A protein that holds single-stranded DNA typically offers flat, hydrophobic patches for the bases and positive charges for the phosphates. A binder has to meet that mixed chemistry with amino acids. Here a nanobody faces strands and a loop of the single-stranded DNA-binding protein from Phascolarctobacterium.

Target sequence: MNNIEVTGRLTKDPEIKYTATGVVVAKFRLAENIYNKKEGKKDAQFHNVVAFGKVAENIGNTLSKGRKIHVSGSVKHSNYLKDEERRTFTEIAVRTFEYCDSKPDTNTTPKPAA

Starting nanobody: QVQLVESGGGLVQAGGSLRLSCAASGSLFGAIGMGWYRQAPGKQRELVAVIRSYGGTNYADSVEGRSTISSDNAKNTVYLQLSSLKPEDTAVYYCNANMQISPFSDDTQDYWGQGTQVTVSS

Predicted complex (target, then binder):
């Protein structure tokens, strides 16, 4: 089983891309707040998050910087060589997400979600 | 791992048509380019057609107007339709996928099929 659950806020608006076959790709970063008990303060952990297809479309249409969501997905580790150096990249591949905050109220806050 | 398997090659008469298929095993979600190359004996491998992110296409001058590249996401398959075939189109045709390591990386890897022979008789 490969399953990860992360709750956090988007650090900026999602970036939307397309594959060669026309599949929508969304990428964004989540800031996860972690309480540092030894120092009595919040720390942040950042997660690189990608989504494909309909989930990516929904992310691009509904999410913006500062939104709080819960992501369920899987961890993907990419190990490869570039210029004879070993490199590793880690990301969360989204399966589903849920809103953890209220939808922005357009009646009192005219700032657009983008 | 992505594995690419070509099919649809064979012997055809000049003026005829073929449809080449490239079925992928594994996800193509990282593909920023998919296409077809060919190599005739004693020559370098050359681009025939490519479909890129956002659905754009590019064709080699030698096949422009007589070829069409397309894809089917549901079947994880890319197609090359060749028409008005000429003896100089005789070659091994290879499927290629240019795969981005991650949407967060500019690095890519190329994956190649084993090739399918197309022979055009005069």
């Amino acid at each position: 089983m490969n399953n990860i659950e992360v709750t956090g806020r988007l650090t900026k608006d999602p970036e939307i891309k397309y594959t060669a076959t026309g599949v929508v790709v969304a990428k964004f970063r989540l800031a996860e707040n972690i309480y540092n008990k030894k120092e009595g303060k919040k720390d942040a952990q950042f997660h690189n998050v990608v989504a494909f297809g309909k989930v990516a479309e929904n992310i691009g249409n509904t999410l913006s910087k500062g939104r709080k969501i819960h992501v369920s997905g899987s961890v993907k580790h990419s190990n490869y060589l570039k210029d004879e150096e070993r490199r590793t990249f880690t990301e969360i591949a989204v399966r589903t997400f849920e809103y953890c905050d209220s939808k922005p109220d357009t009646n009192t806050t005219p700032k657009p979600a983008a | 791992q992505v594995q690419l398997v070509e099919s649809g090659g064979g012997l055809v008469q000049a003026g005829g048509s073929l449809r080449l298929s490239c079925a992928a095993s594994g996800s193509l979600f990282g593909a920023i380019g998919m296409g077809w190359y060919r190599q005739a004996p004693g020559k370098q491998r050359e681009l025939v057609a490519v479909i890129r992110s956002y659905g754009g296409t590019n064709y080699a001058d030698s096949v422009e107007g007589r070829s069409t590249i397309s894809s089917d996401n549901a079947k994880n398959t890319v197609y090359l339709q060749l028409s008005s075939l000429k003896p100089e189109d005789t070659a091994v045709y290879y499927c290629n996928a240019n795969m981005q390591i991650s949407p967060f990386s500019d690095d890519t890897q190329d994956y190649w099929g084993q090739g399918t022979q197309v022979t055009v008789s005069s």

Numbering is sequential along each chain, not by an antibody scheme. All structures and changes in binding are computed; none is measured. Each trial modifies the baseline, the best design so far, which changes only where stated.

## Trial 1

Q: What do Phe104Val and Asp107Glu do in the binder's CDR3 loop?

A: They score far below the baseline. Phe104 lies against target Lys27, Phe28, Asn48, Val49, Val50 and Phe89, while Asp107 pairs with target Lys82. The variant cannot be placed reliably; valine may be too small to cover that patch.

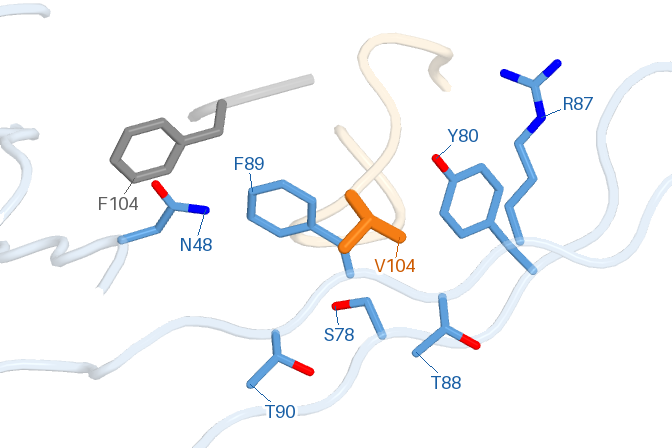
Phe104Val overlaid on the baseline pose near target Asn48 and Phe89, with the old side chain gray, the new orange and target residues blue. In every panel, a dashed line is a polar contact in that particular model; only those that persist from model to model count as bonds in the text.

## Trial 2

Q: How do Leu28Pro and Ala31Val fare in CDR1?

A: Predicted affinity is much lower. Leu28 only grazes target Thr19, but Ala31 shares a backbone hydrogen bond with target Ala20. Either substitution could distort the loop, though no dependable pose shows this.

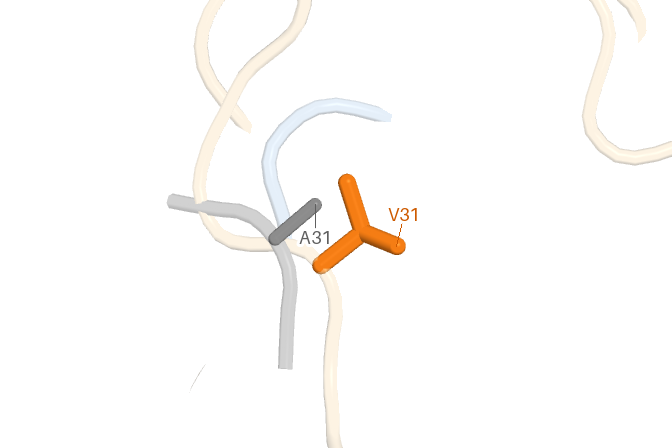
Ala31Val overlaid on the baseline pose, with no target residue near enough to draw.

## Trial 3

Q: What about Ile101Arg and Pro103Ala in CDR3?

A: The pair is predicted to be very harmful. Ile101 rests on target Tyr80, and Pro103 on target Val25, Lys27 and Val50. Both nonpolar contacts are at risk, but the new arrangement is uncertain.

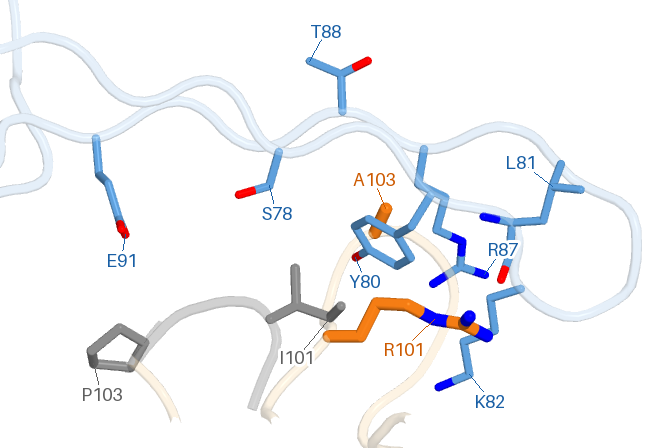
Ile101Arg and Pro103Ala overlaid on the baseline pose near target Ser78, Tyr80 and Glu91.

## Trial 4

Q: What follows from Phe104Leu with Ser105Asp?

A: The design ranks far lower and has no trustworthy pose. Leucine lacks the flat ring of the well-embedded Phe104, while aspartate adds charge where Ser105 skims target Tyr80. Either could be responsible.

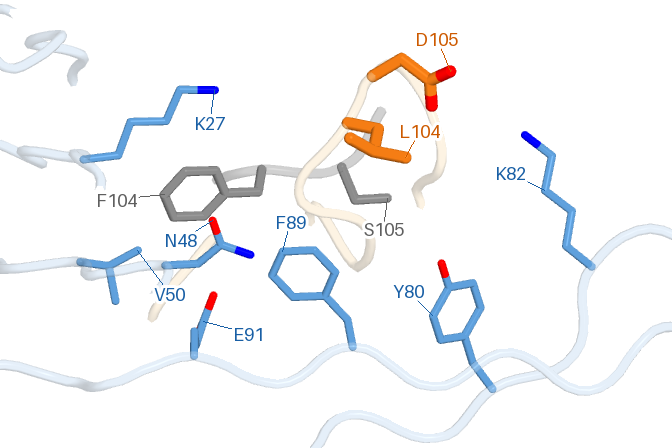
Phe104Leu and Ser105Asp overlaid on the baseline pose near target Lys27, Tyr80 and Phe89.

## Trial 5

Q: How does Ala31Thr combine with Ser53Met in CDR2?

A: The combination is predicted to be strongly deleterious. Ala31 and Ser53 hydrogen-bond to the target backbone at Ala20 and Tyr18, respectively. Larger side chains may crowd this close approach, although the new contacts are unresolved.

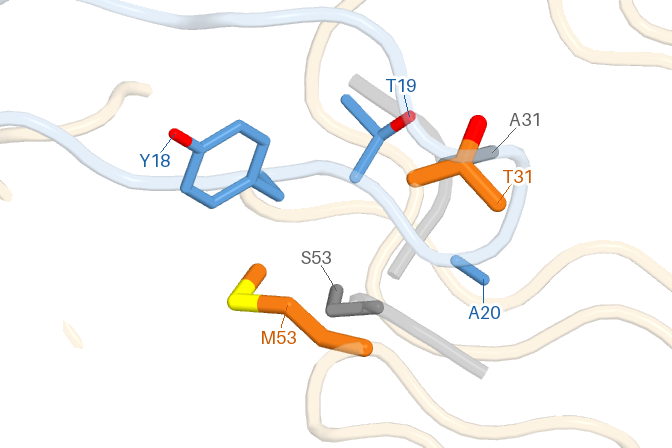
Ala31Thr and Ser53Met beside target Tyr18, Thr19 and Ala20.

## Trial 6

Q: What happens with Ser53Gly and Asp107Phe?

A: The design scores above the baseline and replaces it. Gly53 gives up the hydrogen bond to target Tyr18. Phe107 still leans on target Tyr80, but loses aspartate's hydrogen bond there and its salt bridge to target Lys82. Binder Met34 now meets target Ala20 and binder Ile101 meets target Ser78, while binder Asn73 loses its bond to target Thr21. Glycine may permit a closer fit, but neither substitution is isolated.

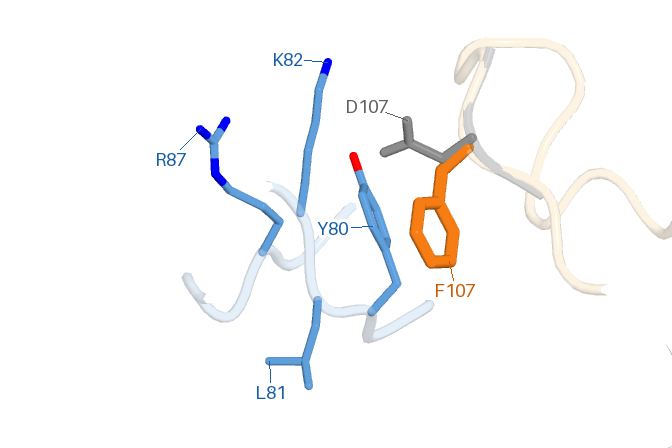
Asp107Phe beside target Tyr80, Lys82 and Arg87.

## Trial 7

Q: How do Ile101Arg and Pro103Ala fare on this baseline?

A: Again they rank far lower, without a reliable pose. Ile101 sits against target Ser78 and Tyr80, where a long, charged arginine may fit poorly, though losing proline could also matter.

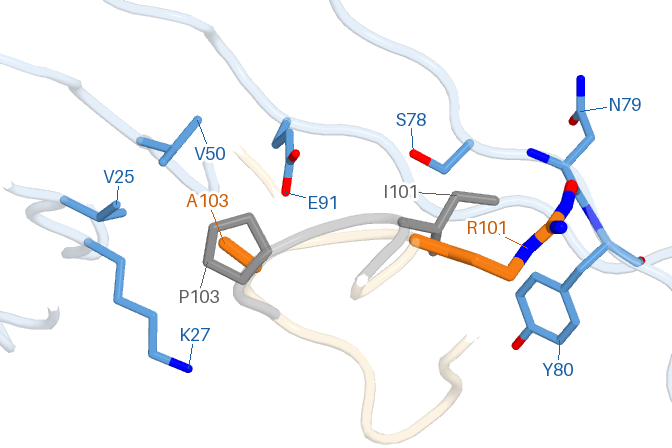
Ile101Arg and Pro103Ala among target Val25, Lys27, Ser78 and Tyr80.

## Trial 8

Q: And if Pro103Ala comes with Tyr54Val?

A: This pair is predicted to be beneficial, and both are carried forward. Val54 lets go of target Tyr18. Ala103 loses packing against target Val25 and Lys27 but still touches Val50, and its backbone bonds to target Glu91 as well as Lys27. Unlike proline, alanine has a backbone NH to donate, which may help. Binder Ile101 also gains a backbone bond to target Ser78. By inference, Arg101 is the likelier culprit in trial 7.

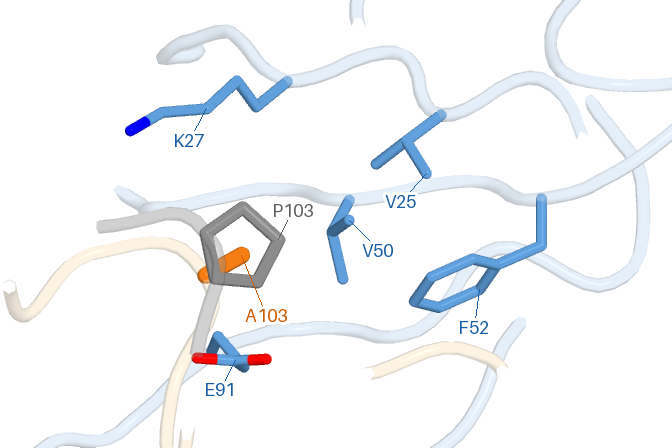
Pro103Ala beside target Lys27, Val50 and Glu91.

## Trial 9

Q: What is the effect of Phe29Trp with Ser102Arg?

A: Predicted affinity is far lower. Phe29 nestles against target Val23 and Phe52; Ser102 touches target Phe89 and hydrogen-bonds to target Glu91. Both replacements are bulkier and may not fit, but no credible pose emerges.

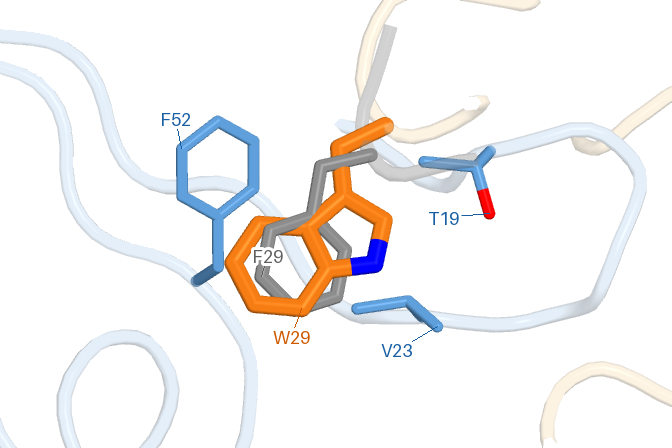
Phe29Trp beside target Thr19, Val23 and Phe52.

## Trial 10

Q: What does Phe104Tyr do alone?

A: It scores below the baseline. The ring keeps its contacts with target Lys27, Asn48, Val49 and Glu91, and tyrosine adds hydrogen bonds to the target backbone at Phe28 and Val49. These contacts do not explain the drop; perhaps stripping water from the hydroxyl costs more than the bonds return.

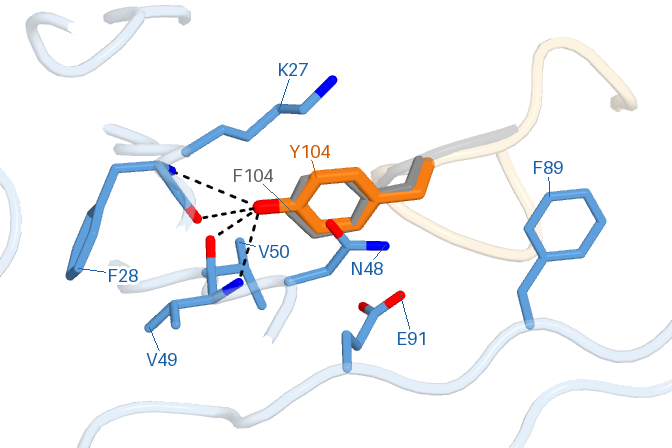
Phe104Tyr among target Lys27, Phe28, Asn48 and Val49.

## Trial 11

Q: What if Phe107Ser joins Phe104Tyr?

A: The design ranks far lower. Tyr104 bonds as in trial 10, and Ser107 still touches target Tyr80. The steeper fall points to serine, which presumably offers that ring less surface than phenylalanine does.

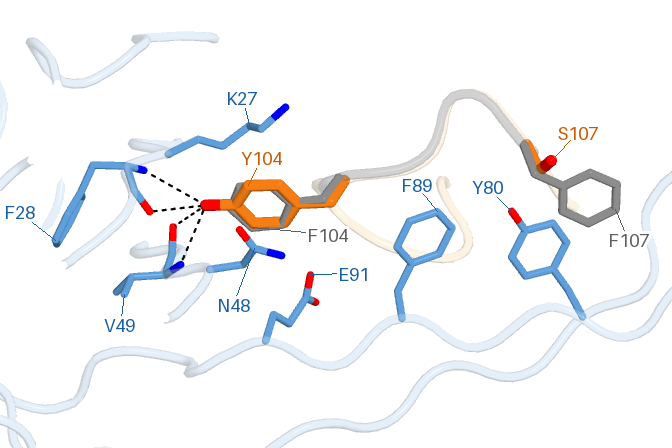
Phe104Tyr and Phe107Ser near target Phe28, Val49 and Tyr80.

## Trial 12

Q: How do Gly53Leu and Phe107Val compare with the baseline?

A: They score far below it. Leu53 presses on target Tyr18 and Ala20, and Val107 keeps touching target Tyr80. However, binder Met34 leaves target Ala20, and binder Ser105 loses a hydrogen bond to target Tyr80. Leucine may wedge the surfaces apart.

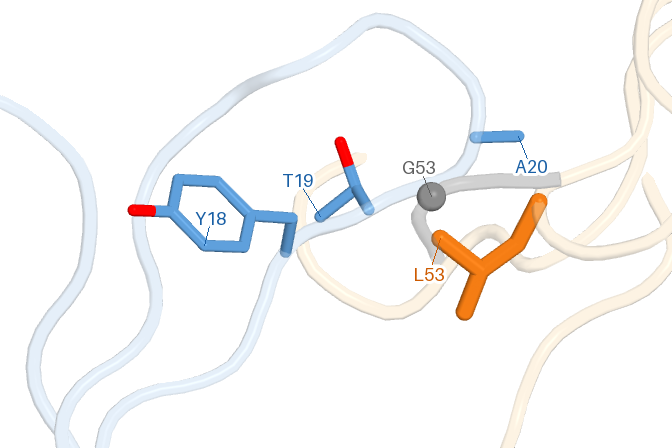
Gly53Leu beside target Tyr18, Thr19 and Ala20.

## Trial 13

Q: What comes of Phe29Tyr with Gly33Ile?

A: The pair is predicted to be neutral and is not kept. Tyr29 preserves the ring's contacts with target Val23 and Phe52, while Ile33, like glycine, only brushes target Ala20.

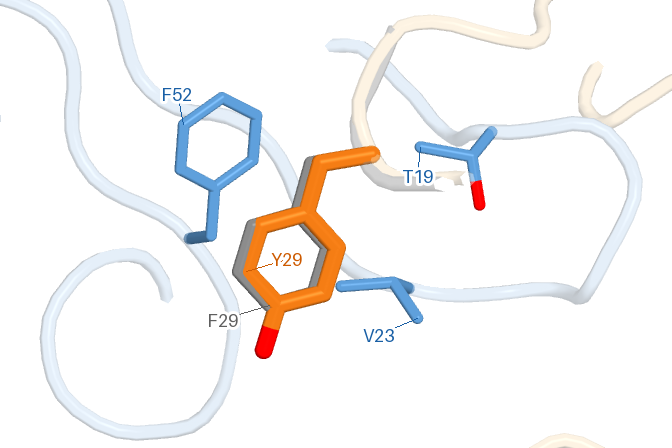
Phe29Tyr beside target Thr19, Val23 and Phe52.

## Trial 14

Q: What about Gly53Trp and Ile101Val?

A: Together they are predicted to be very harmful. Trp53 reaches target Tyr18 and Gly22, while Val101 keeps the backbone bond to target Ser78 and touches target Tyr80. Added contacts do not account for the loss, though bulk at binder position 53 is again suspect.

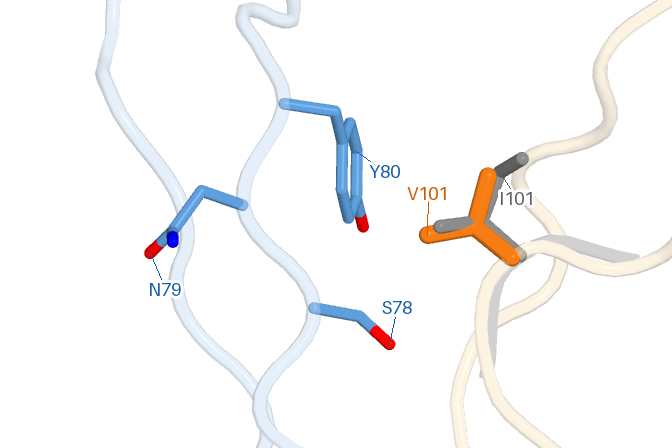
Ile101Val beside target Ser78, Asn79 and Tyr80.

## Trial 15

Q: How does Ala31Lys with Phe104Leu rank?

A: It ranks much lower, with no convincing placement. Lysine brings length and charge beside target Ala20, and leucine removes the ring lying against target Lys27 and Asn48. Their effects cannot be separated.

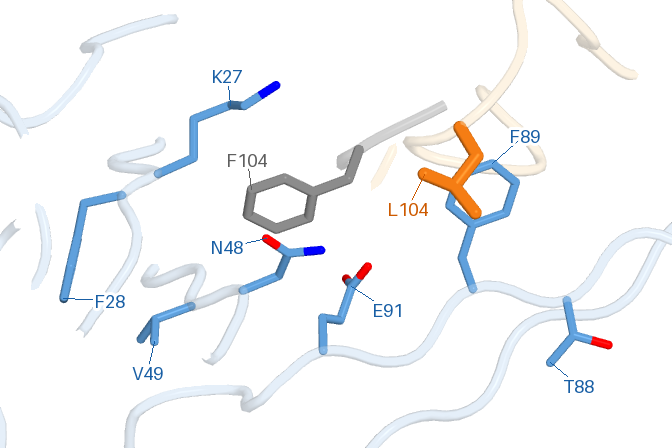
Phe104Leu overlaid on the baseline pose near target Lys27, Asn48 and Glu91.

## Trial 16

Q: What does Phe107Asp do alone?

A: It is predicted to be helpful and enters the baseline. Phenylalanine simply rests on target Tyr80. Aspartate keeps that contact, adds a hydrogen bond to it, and forms salt bridges with target Lys82 and Arg87, so complementary charge probably explains the gain. This reversal suggests that Gly53 drives the improvement in trial 6.

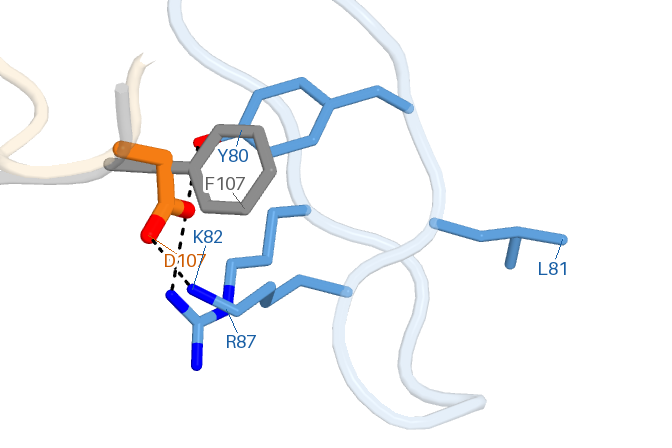
Phe107Asp beside target Tyr80, Lys82 and Arg87.

## Trial 17

Q: What is the effect of Ser105Asn?

A: Predicted affinity is much lower. Both residues hydrogen-bond to target Tyr80, but asparagine loses serine's contact with target Phe89. Its larger amide may sit poorly between the two rings.

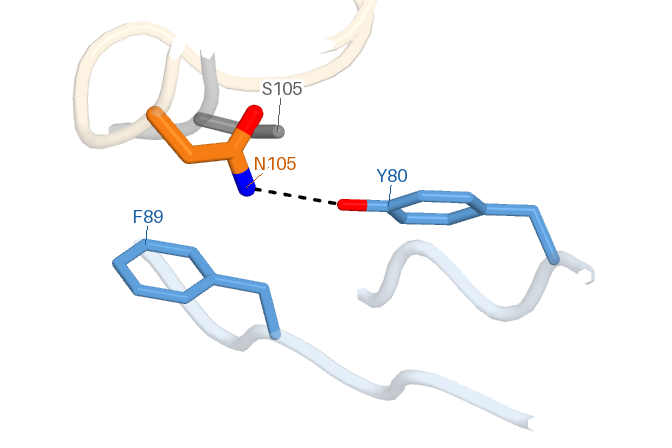
Ser105Asn beside target Tyr80 and Phe89.

## Trial 18

Q: What happens with Phe104Val and Asp107Leu?

A: They are predicted to be strongly deleterious. Valine removes the ring that covers target Lys27 and Asn48, and leucine cannot form salt bridges with target Lys82 and Arg87. Both losses plausibly count, but the pose is too uncertain to tell.

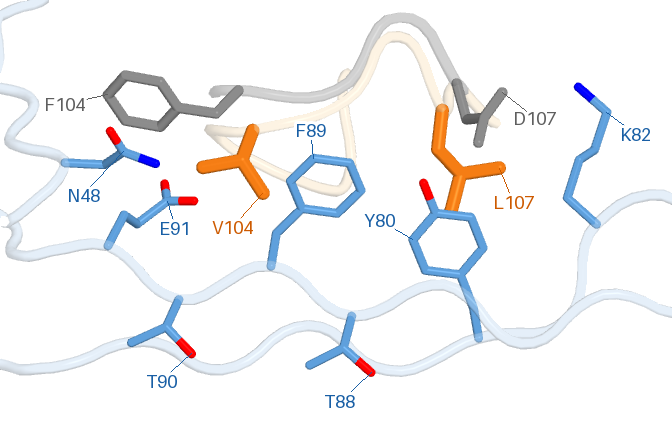
Phe104Val and Asp107Leu overlaid on the baseline pose near target Asn48, Tyr80 and Lys82.

## What this target wants

The best design, from trial 16, carries Ser53Gly, Tyr54Val and Pro103Ala, and its predicted affinity is far higher than the starting nanobody's.

Final nanobody: QVQLVESGGGLVQAGGSLRLSCAASGSLFGAIGMGWYRQAPGKQRELVAVIRGVGGTNYADSVEGRSTISSDNAKNTVYLQLSSLKPEDTAVYYCNANMQISAFSDDTQDYWGQGTQVTVSS

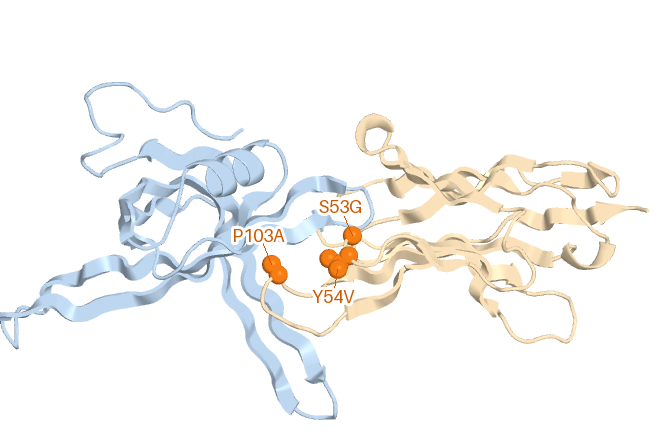
The final complex, with the target pale blue, the binder pale orange and side chains that differ from the start as orange spheres.

The predictions favor an interface carried largely by CDR3. Single substitutions give the clearest preferences: phenylalanine over tyrosine at binder position 104, a small serine at 105 beside target Tyr80 and Phe89, and aspartate at 107 facing target Lys82 and Arg87. Binder Ile101, Ser102 and Ala103 add hydrogen bonds to the target strands, mostly through their backbones.

Elsewhere the evidence comes from paired substitutions and is less certain. It favors small binder residues, Ala31 and Gly53, beside the target loop, and phenylalanine or tyrosine at 29 against target Val23 and Phe52. With the same caution, the predictions argue against bulk at binder positions 31 and 53, arginine at 101 or 102, and valine or leucine in place of the ring at 104.